User: The target is L-dopachrome isomerase from Acariformes.

Target sequence: MPTLEVQTNVDASKLTPELAGKAAQVVADALGKPKSYVIVSFKSAVMSMGGESGPTAIAHLGSIGKIDREMNKKTSKALSAFLVKELGLPEDKFYIMFHNLNKENVGWKGTTFDDFL

Starting minibinder: SVKEEIERIAMAYSMKGMEFLKGKPLSAEEIAQIFSGIYPYVKRKGDPELLSLYERAYSASKKFSGGKDEEVFKKSFREFLSLLFDNLI

Advisor: All structures and binding effects here are computational predictions, with no experimental measurements behind them.

User: True or false: as a first step, Ser82→Lys/Phe85→Val in the binder weakens predicted binding.

Advisor: True, so the starting design stays. Phe85, on binder helix 4, packs against the target's Phe113, Phe116 and Leu117, while the smaller valine reaches only Leu117. Lys82 loses serine's contact with that leucine, and binder Asp86 loses its salt bridge to target Lys103. New contacts form elsewhere, but apparently do not compensate.

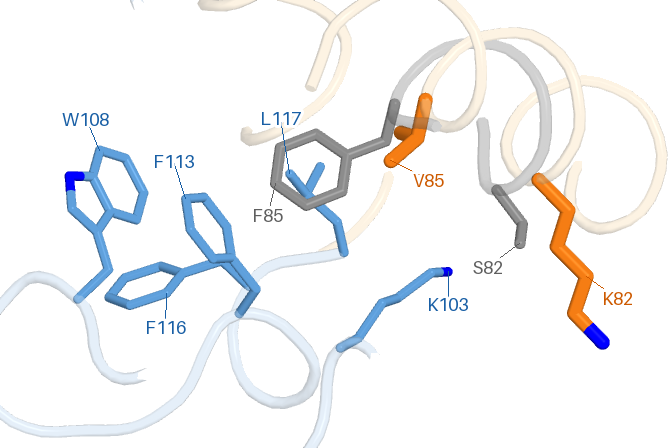
Phe85→Val/Ser82→Lys near target Phe113, Phe116 and Leu117, with old side chains gray, new ones orange and target residues blue. Here and below, any dashes link polar atoms that lie close in one sampled model; the description keeps to bonds found in a majority of the models.

User: Which is predicted to bind more tightly, Lys3→Arg/Glu7→Ser/Phe85→Asn or the best design so far?

Advisor: The best design so far, by a wide margin. The variant has no reliable bound structure. On binder helix 1, Lys3 only grazes target Asp29, and Glu7 rests on target Pro34. Putting polar asparagine against the hydrophobic patch that Phe85 covers is a plausible cause, though it is not tested alone.

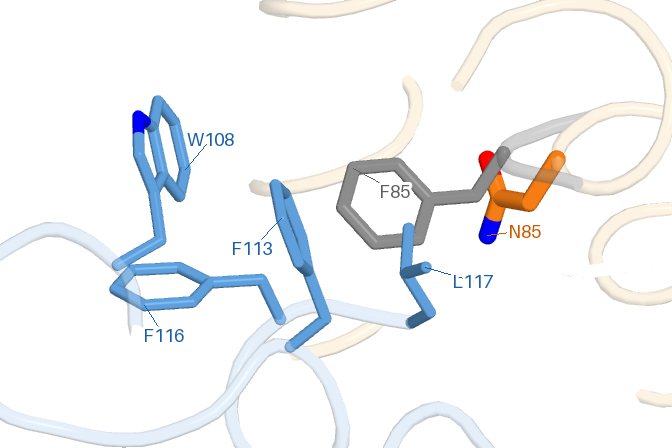
Phe85→Asn beside target Trp108, Phe113, Phe116 and Leu117.

User: What is the predicted impact of Phe85→Leu/Asn87→Gly/Leu88→Ile?

Advisor: Computed binding strength falls sharply, and the binder's placement becomes uncertain. Its Asn87 and Leu88 make only glancing contacts, both near target Pro34. Leucine at 85 stays hydrophobic but lacks the broad ring, while glycine and branched isoleucine may destabilize helix 4.

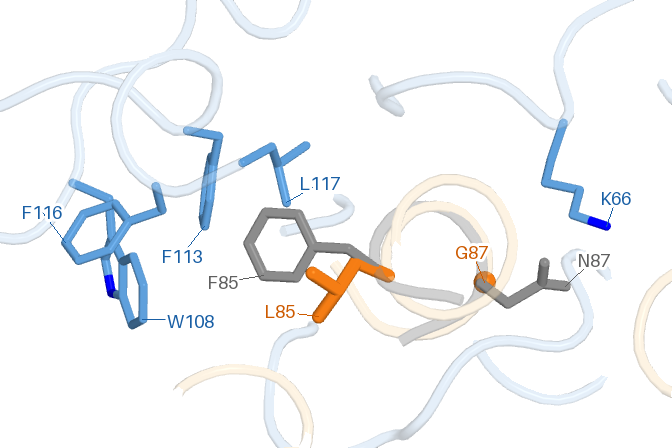
Phe85→Leu/Asn87→Gly with target Lys66, Phe113, Phe116 and Leu117.

User: True or false: Leu81→Tyr/Leu88→Val weakens predicted binding.

Advisor: True, greatly, with no dependable model of the complex. Binder Leu81 only brushes target Leu117, and Leu88 skims target Pro34 and Tyr37. Such light contacts do not explain the loss; perhaps these leucines support the binder's own fold.

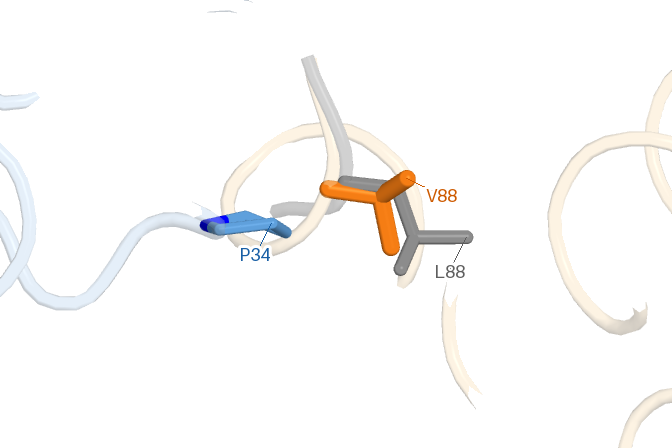
Leu88→Val next to target Pro34.

User: Compare Glu7→Asp/Phe85→Ala/Leu88→Val with the best design so far. Which should bind more tightly?

Advisor: The best design so far is strongly favored in the predictions, which cannot place the variant reliably. All three side chains shrink. Alanine probably leaves a gap where the binder's ring meets target Phe113, Phe116 and Leu117, and the shorter Asp7 may not reach target Pro34.

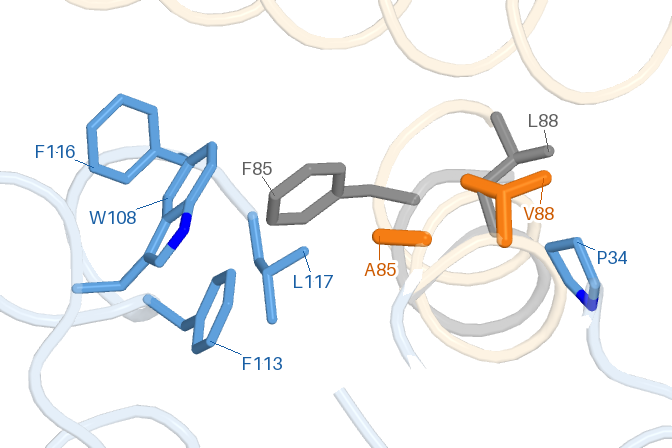
Phe85→Ala/Leu88→Val near target Pro34, Phe113, Phe116 and Leu117.

User: How does Lys22→Arg/Asp86→Tyr/Ile89→Gln affect predicted binding?

Advisor: It is predicted to drop steeply, leaving no trustworthy bound arrangement. Three interacting binder residues change together. Lys22 hydrogen-bonds to the backbone of target Asp115, Asp86 pairs with target Lys103, and the terminal Ile89 packs on target Phe113. No single replacement can be blamed from this step.

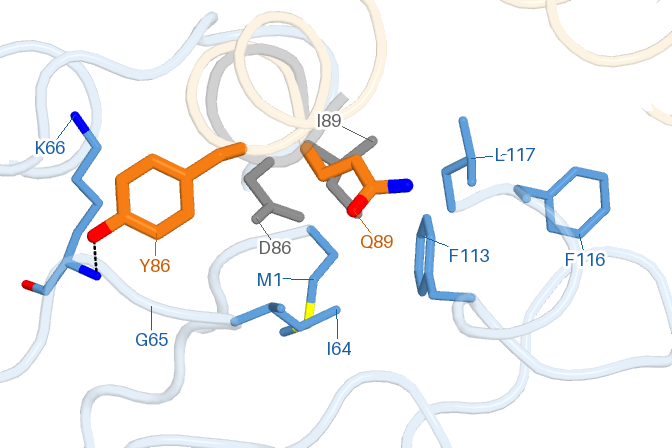
Ile89→Gln/Asp86→Tyr among target Met1, Ile64, Lys66 and Phe113.

User: True or false: Arg78→His/Asp86→Ser/Leu88→Met makes a weaker binder in the predictions.

Advisor: True. Binder His78 still packs on target Leu117, and Met88 keeps leucine's faint contacts. The clearest difference is at 86, where serine loses both the salt bridge to target Lys103 and the backbone hydrogen bond to target Lys33. A short, neutral side chain seems to offer too little there.

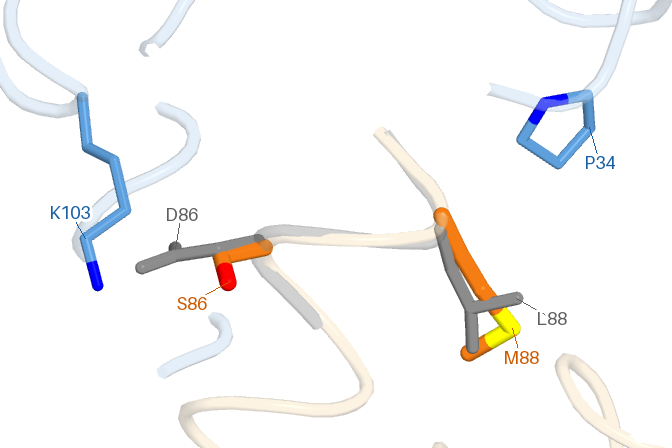
Asp86→Ser/Leu88→Met with target Pro34 and Lys103.

User: Which has the tighter predicted binding, Lys22→Arg/Lys45→Arg or the best design so far?

Advisor: Neither; they look equivalent, and the replacements are not kept. Binder Arg22 shifts its hydrogen bond from the backbone of target Asp115 to that of Phe116. On binder helix 2, Arg45 still bonds to the backbone of target Gly32 and still sits near the like charge of target Lys66. The chemistry hardly changes.

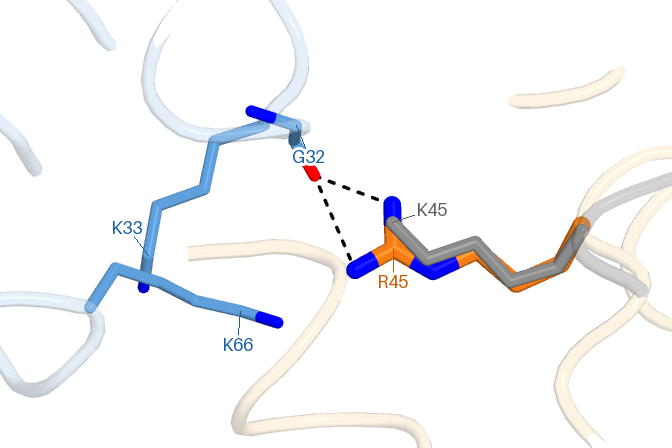
Lys45→Arg beside target Gly32, Lys33 and Lys66.

User: Identify the expected impact of Val2→Glu/Ile89→Val.

Advisor: Predicted binding strength decreases. Binder position 2 has no lasting target contact either way. Val89 keeps the backbone hydrogen bond to target Met1 and the packing on Phe113, and adds Tyr37. Binder Met15 loses touch with target Trp108, but the contacts give no clear explanation.

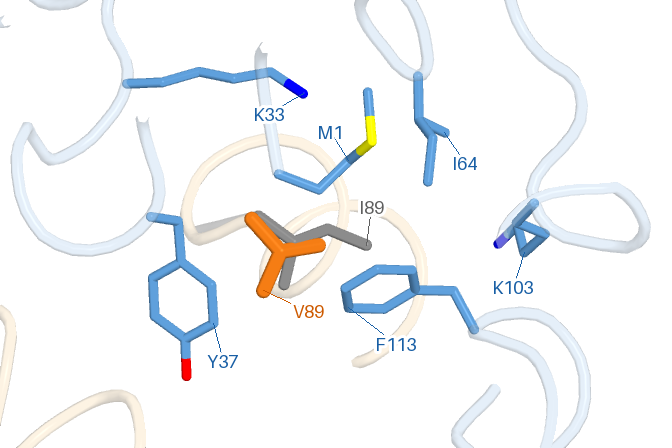
Ile89→Val among target Met1, Tyr37 and Phe113.

User: True or false: Asp86→Ser/Ile89→Val lowers predicted affinity.

Advisor: True, and the bound structure is too uncertain to read contacts from. Serine cannot reproduce the binder's charge pairing with target Lys103, and valine offers less hydrophobic surface to target Phe113. Both replacements also appear in earlier variants with weaker predicted binding, but never alone.

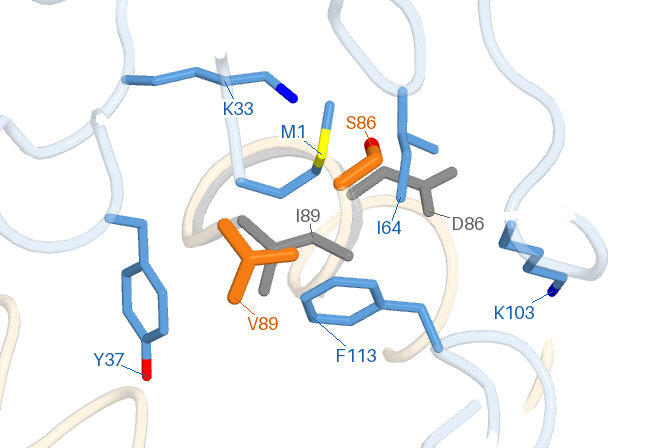
Ile89→Val/Asp86→Ser near target Met1, Lys33, Lys103 and Phe113.

User: Between Met11→Arg/Asn87→Gly and the best design so far, which is modelled as the tighter binder?

Advisor: The best design so far, by a long way in the modelling. No convincing complex emerges for the variant. Binder Met11 lies against target Tyr37, where a charge may be unwelcome, and glycine at 87 may loosen the end of helix 4.

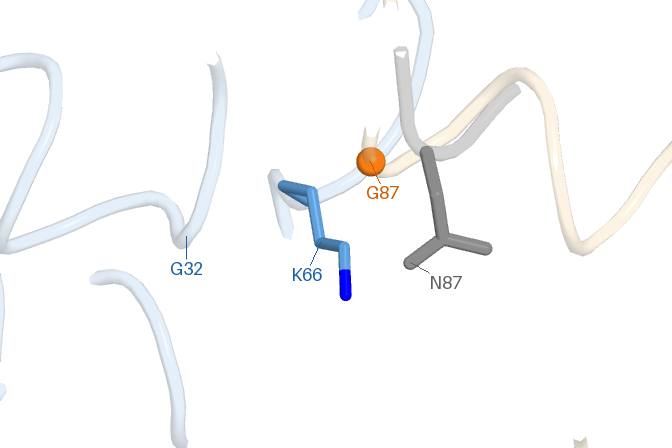
Asn87→Gly near target Gly32 and Lys66.

User: What does Leu81→Tyr/Asn87→Trp do to predicted binding?

Advisor: Computed binding becomes much weaker, without a reliable placement. The original binder residues only skim the target, Leu81 at Leu117 and Asn87 around Gly32 and Lys66. Large rings may not fit at these margins, though the contacts cannot confirm that.

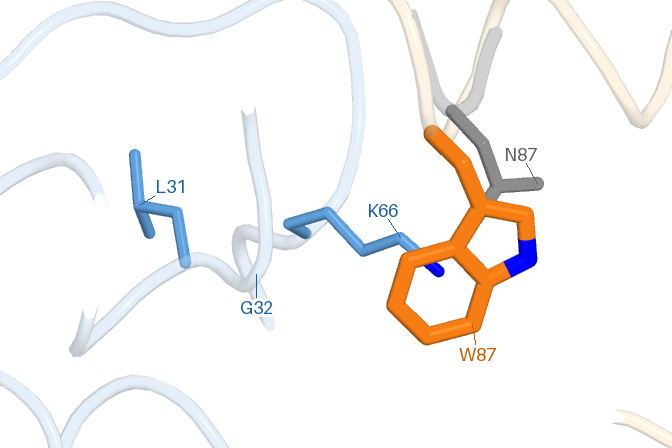
Asn87→Trp beside target Leu31, Gly32 and Lys66.

User: True or false: Glu7→Arg/Met15→Ala/Phe85→Leu weakens predicted binding.

Advisor: True, severely, and the binding geometry is again uncertain. Binder Met15 packs on target Trp108 and Phe116, so shrinking it along with Phe85 probably uncovers that aromatic surface from two sides. Arg7 also reverses the binder's charge beside target Pro34.

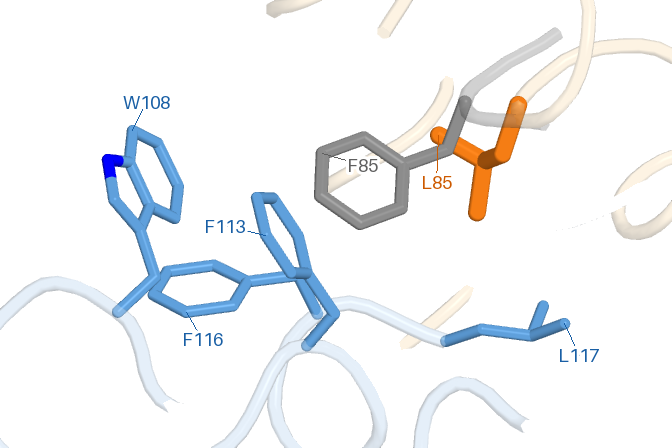
Phe85→Leu facing target Trp108, Phe113, Phe116 and Leu117.

User: Compare Met18→Ile/Ile38→Ala with the best design so far. Which is predicted to bind more tightly?

Advisor: The variant is, and it becomes the best design so far. Ile18, on binder helix 1, packs on target Phe116 and Leu117 as methionine did. Binder Lys22 gains packing on Phe116, and Ile89 on target Lys103. The stiffer isoleucine may fit this hydrophobic patch better. Position 38 has no lasting target contact, but alanine could alter the binder's internal packing, so either replacement may be responsible.

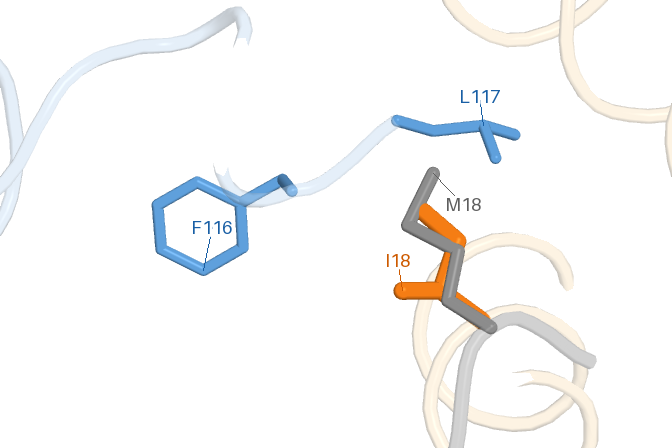
Met18→Ile against target Phe116 and Leu117.

User: On that design, what is the predicted impact of Leu21→His/Arg78→Met?

Advisor: Expected binding strength falls a long way, with no credible complex, so both replacements are dropped. Binder Arg78 packs on target Leu117, and Leu21 just reaches it. Polar histidine may disturb that hydrophobic edge, or arginine may have a role that methionine cannot fill.

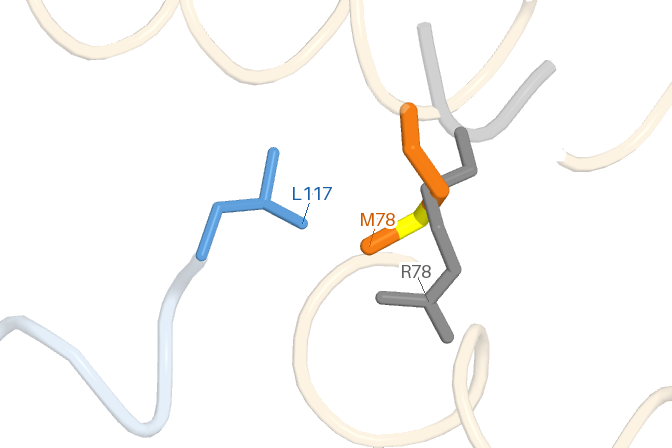
Arg78→Met beside target Leu117.

User: True or false: adding Glu55→Asn/Ser82→Ala/Asp86→Tyr to the best design so far weakens predicted binding.

Advisor: False; predicted binding strengthens, and all three are kept. Binder Tyr86 gives up the salt bridge but retains the backbone hydrogen bond to target Lys33. It packs on target Ile64, Lys103 and Phe113, and hydrogen-bonds to Phe113's backbone. Binder Ala82 still meets target Leu117, and Asn55 has no lasting target contact. The binder's Lys22 also gains a salt bridge to target Asp115, and Asn87 a hydrogen bond to target Lys66.

Tyrosine's ring and hydroxyl are a likely source of the gain, though its effect is not isolated. Since Tyr86 is tolerated here and Arg22 was tolerated earlier, Ile89→Gln becomes the main suspect in the sixth step, although the backgrounds differ.

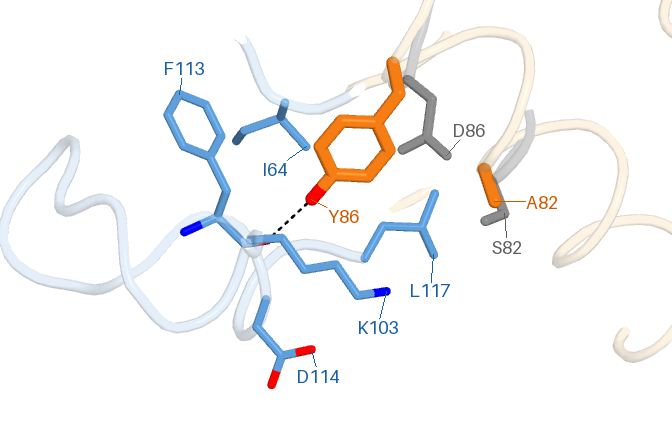
Asp86→Tyr/Ser82→Ala with target Ile64, Lys103, Phe113 and Leu117.

User: Which design is best overall?

Advisor: The one carrying Met18→Ile/Ile38→Ala/Glu55→Asn/Ser82→Ala/Asp86→Tyr. It is predicted to bind far better than the start, with a confidently modelled interface.

Final sequence: SVKEEIERIAMAYSMKGIEFLKGKPLSAEEIAQIFSGAYPYVKRKGDPELLSLYNRAYSASKKFSGGKDEEVFKKSFREFLALLFYNLI

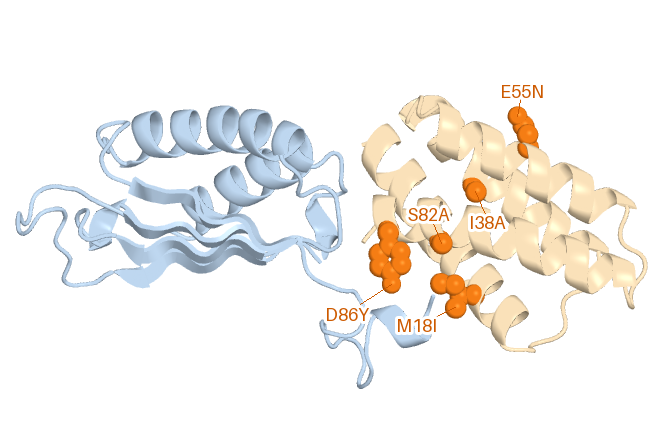
The whole final complex, with the target pale blue, the binder pale orange and side chains that differ from the start as orange spheres.

User: What does this target want from a binder?

Advisor: The predictions favor hydrophobic cover over the target's Phe113, Phe116 and Leu117. The binder supplies it with aromatic Phe85, flanked by Met15, Ile18, a small Ala82 and the long side chain of Arg78. Met11 covers target Tyr37, while Ile89 packs on Tyr37, Trp108 and Phe113 and bonds to Met1 through its backbone. At 86, the favored design has tyrosine, which can both pack and hydrogen-bond. Around the rim, lysine or arginine at 22 and 45 reaches the target's backbone, and Asn87 reaches its Lys66.

The predictions disfavor variants with smaller or polar residues at 85 or 89, serine at 86, glycine or tryptophan at 87, tyrosine at 81, or a replacement for Leu88. Because every step combines replacements, these are patterns across variants rather than isolated effects.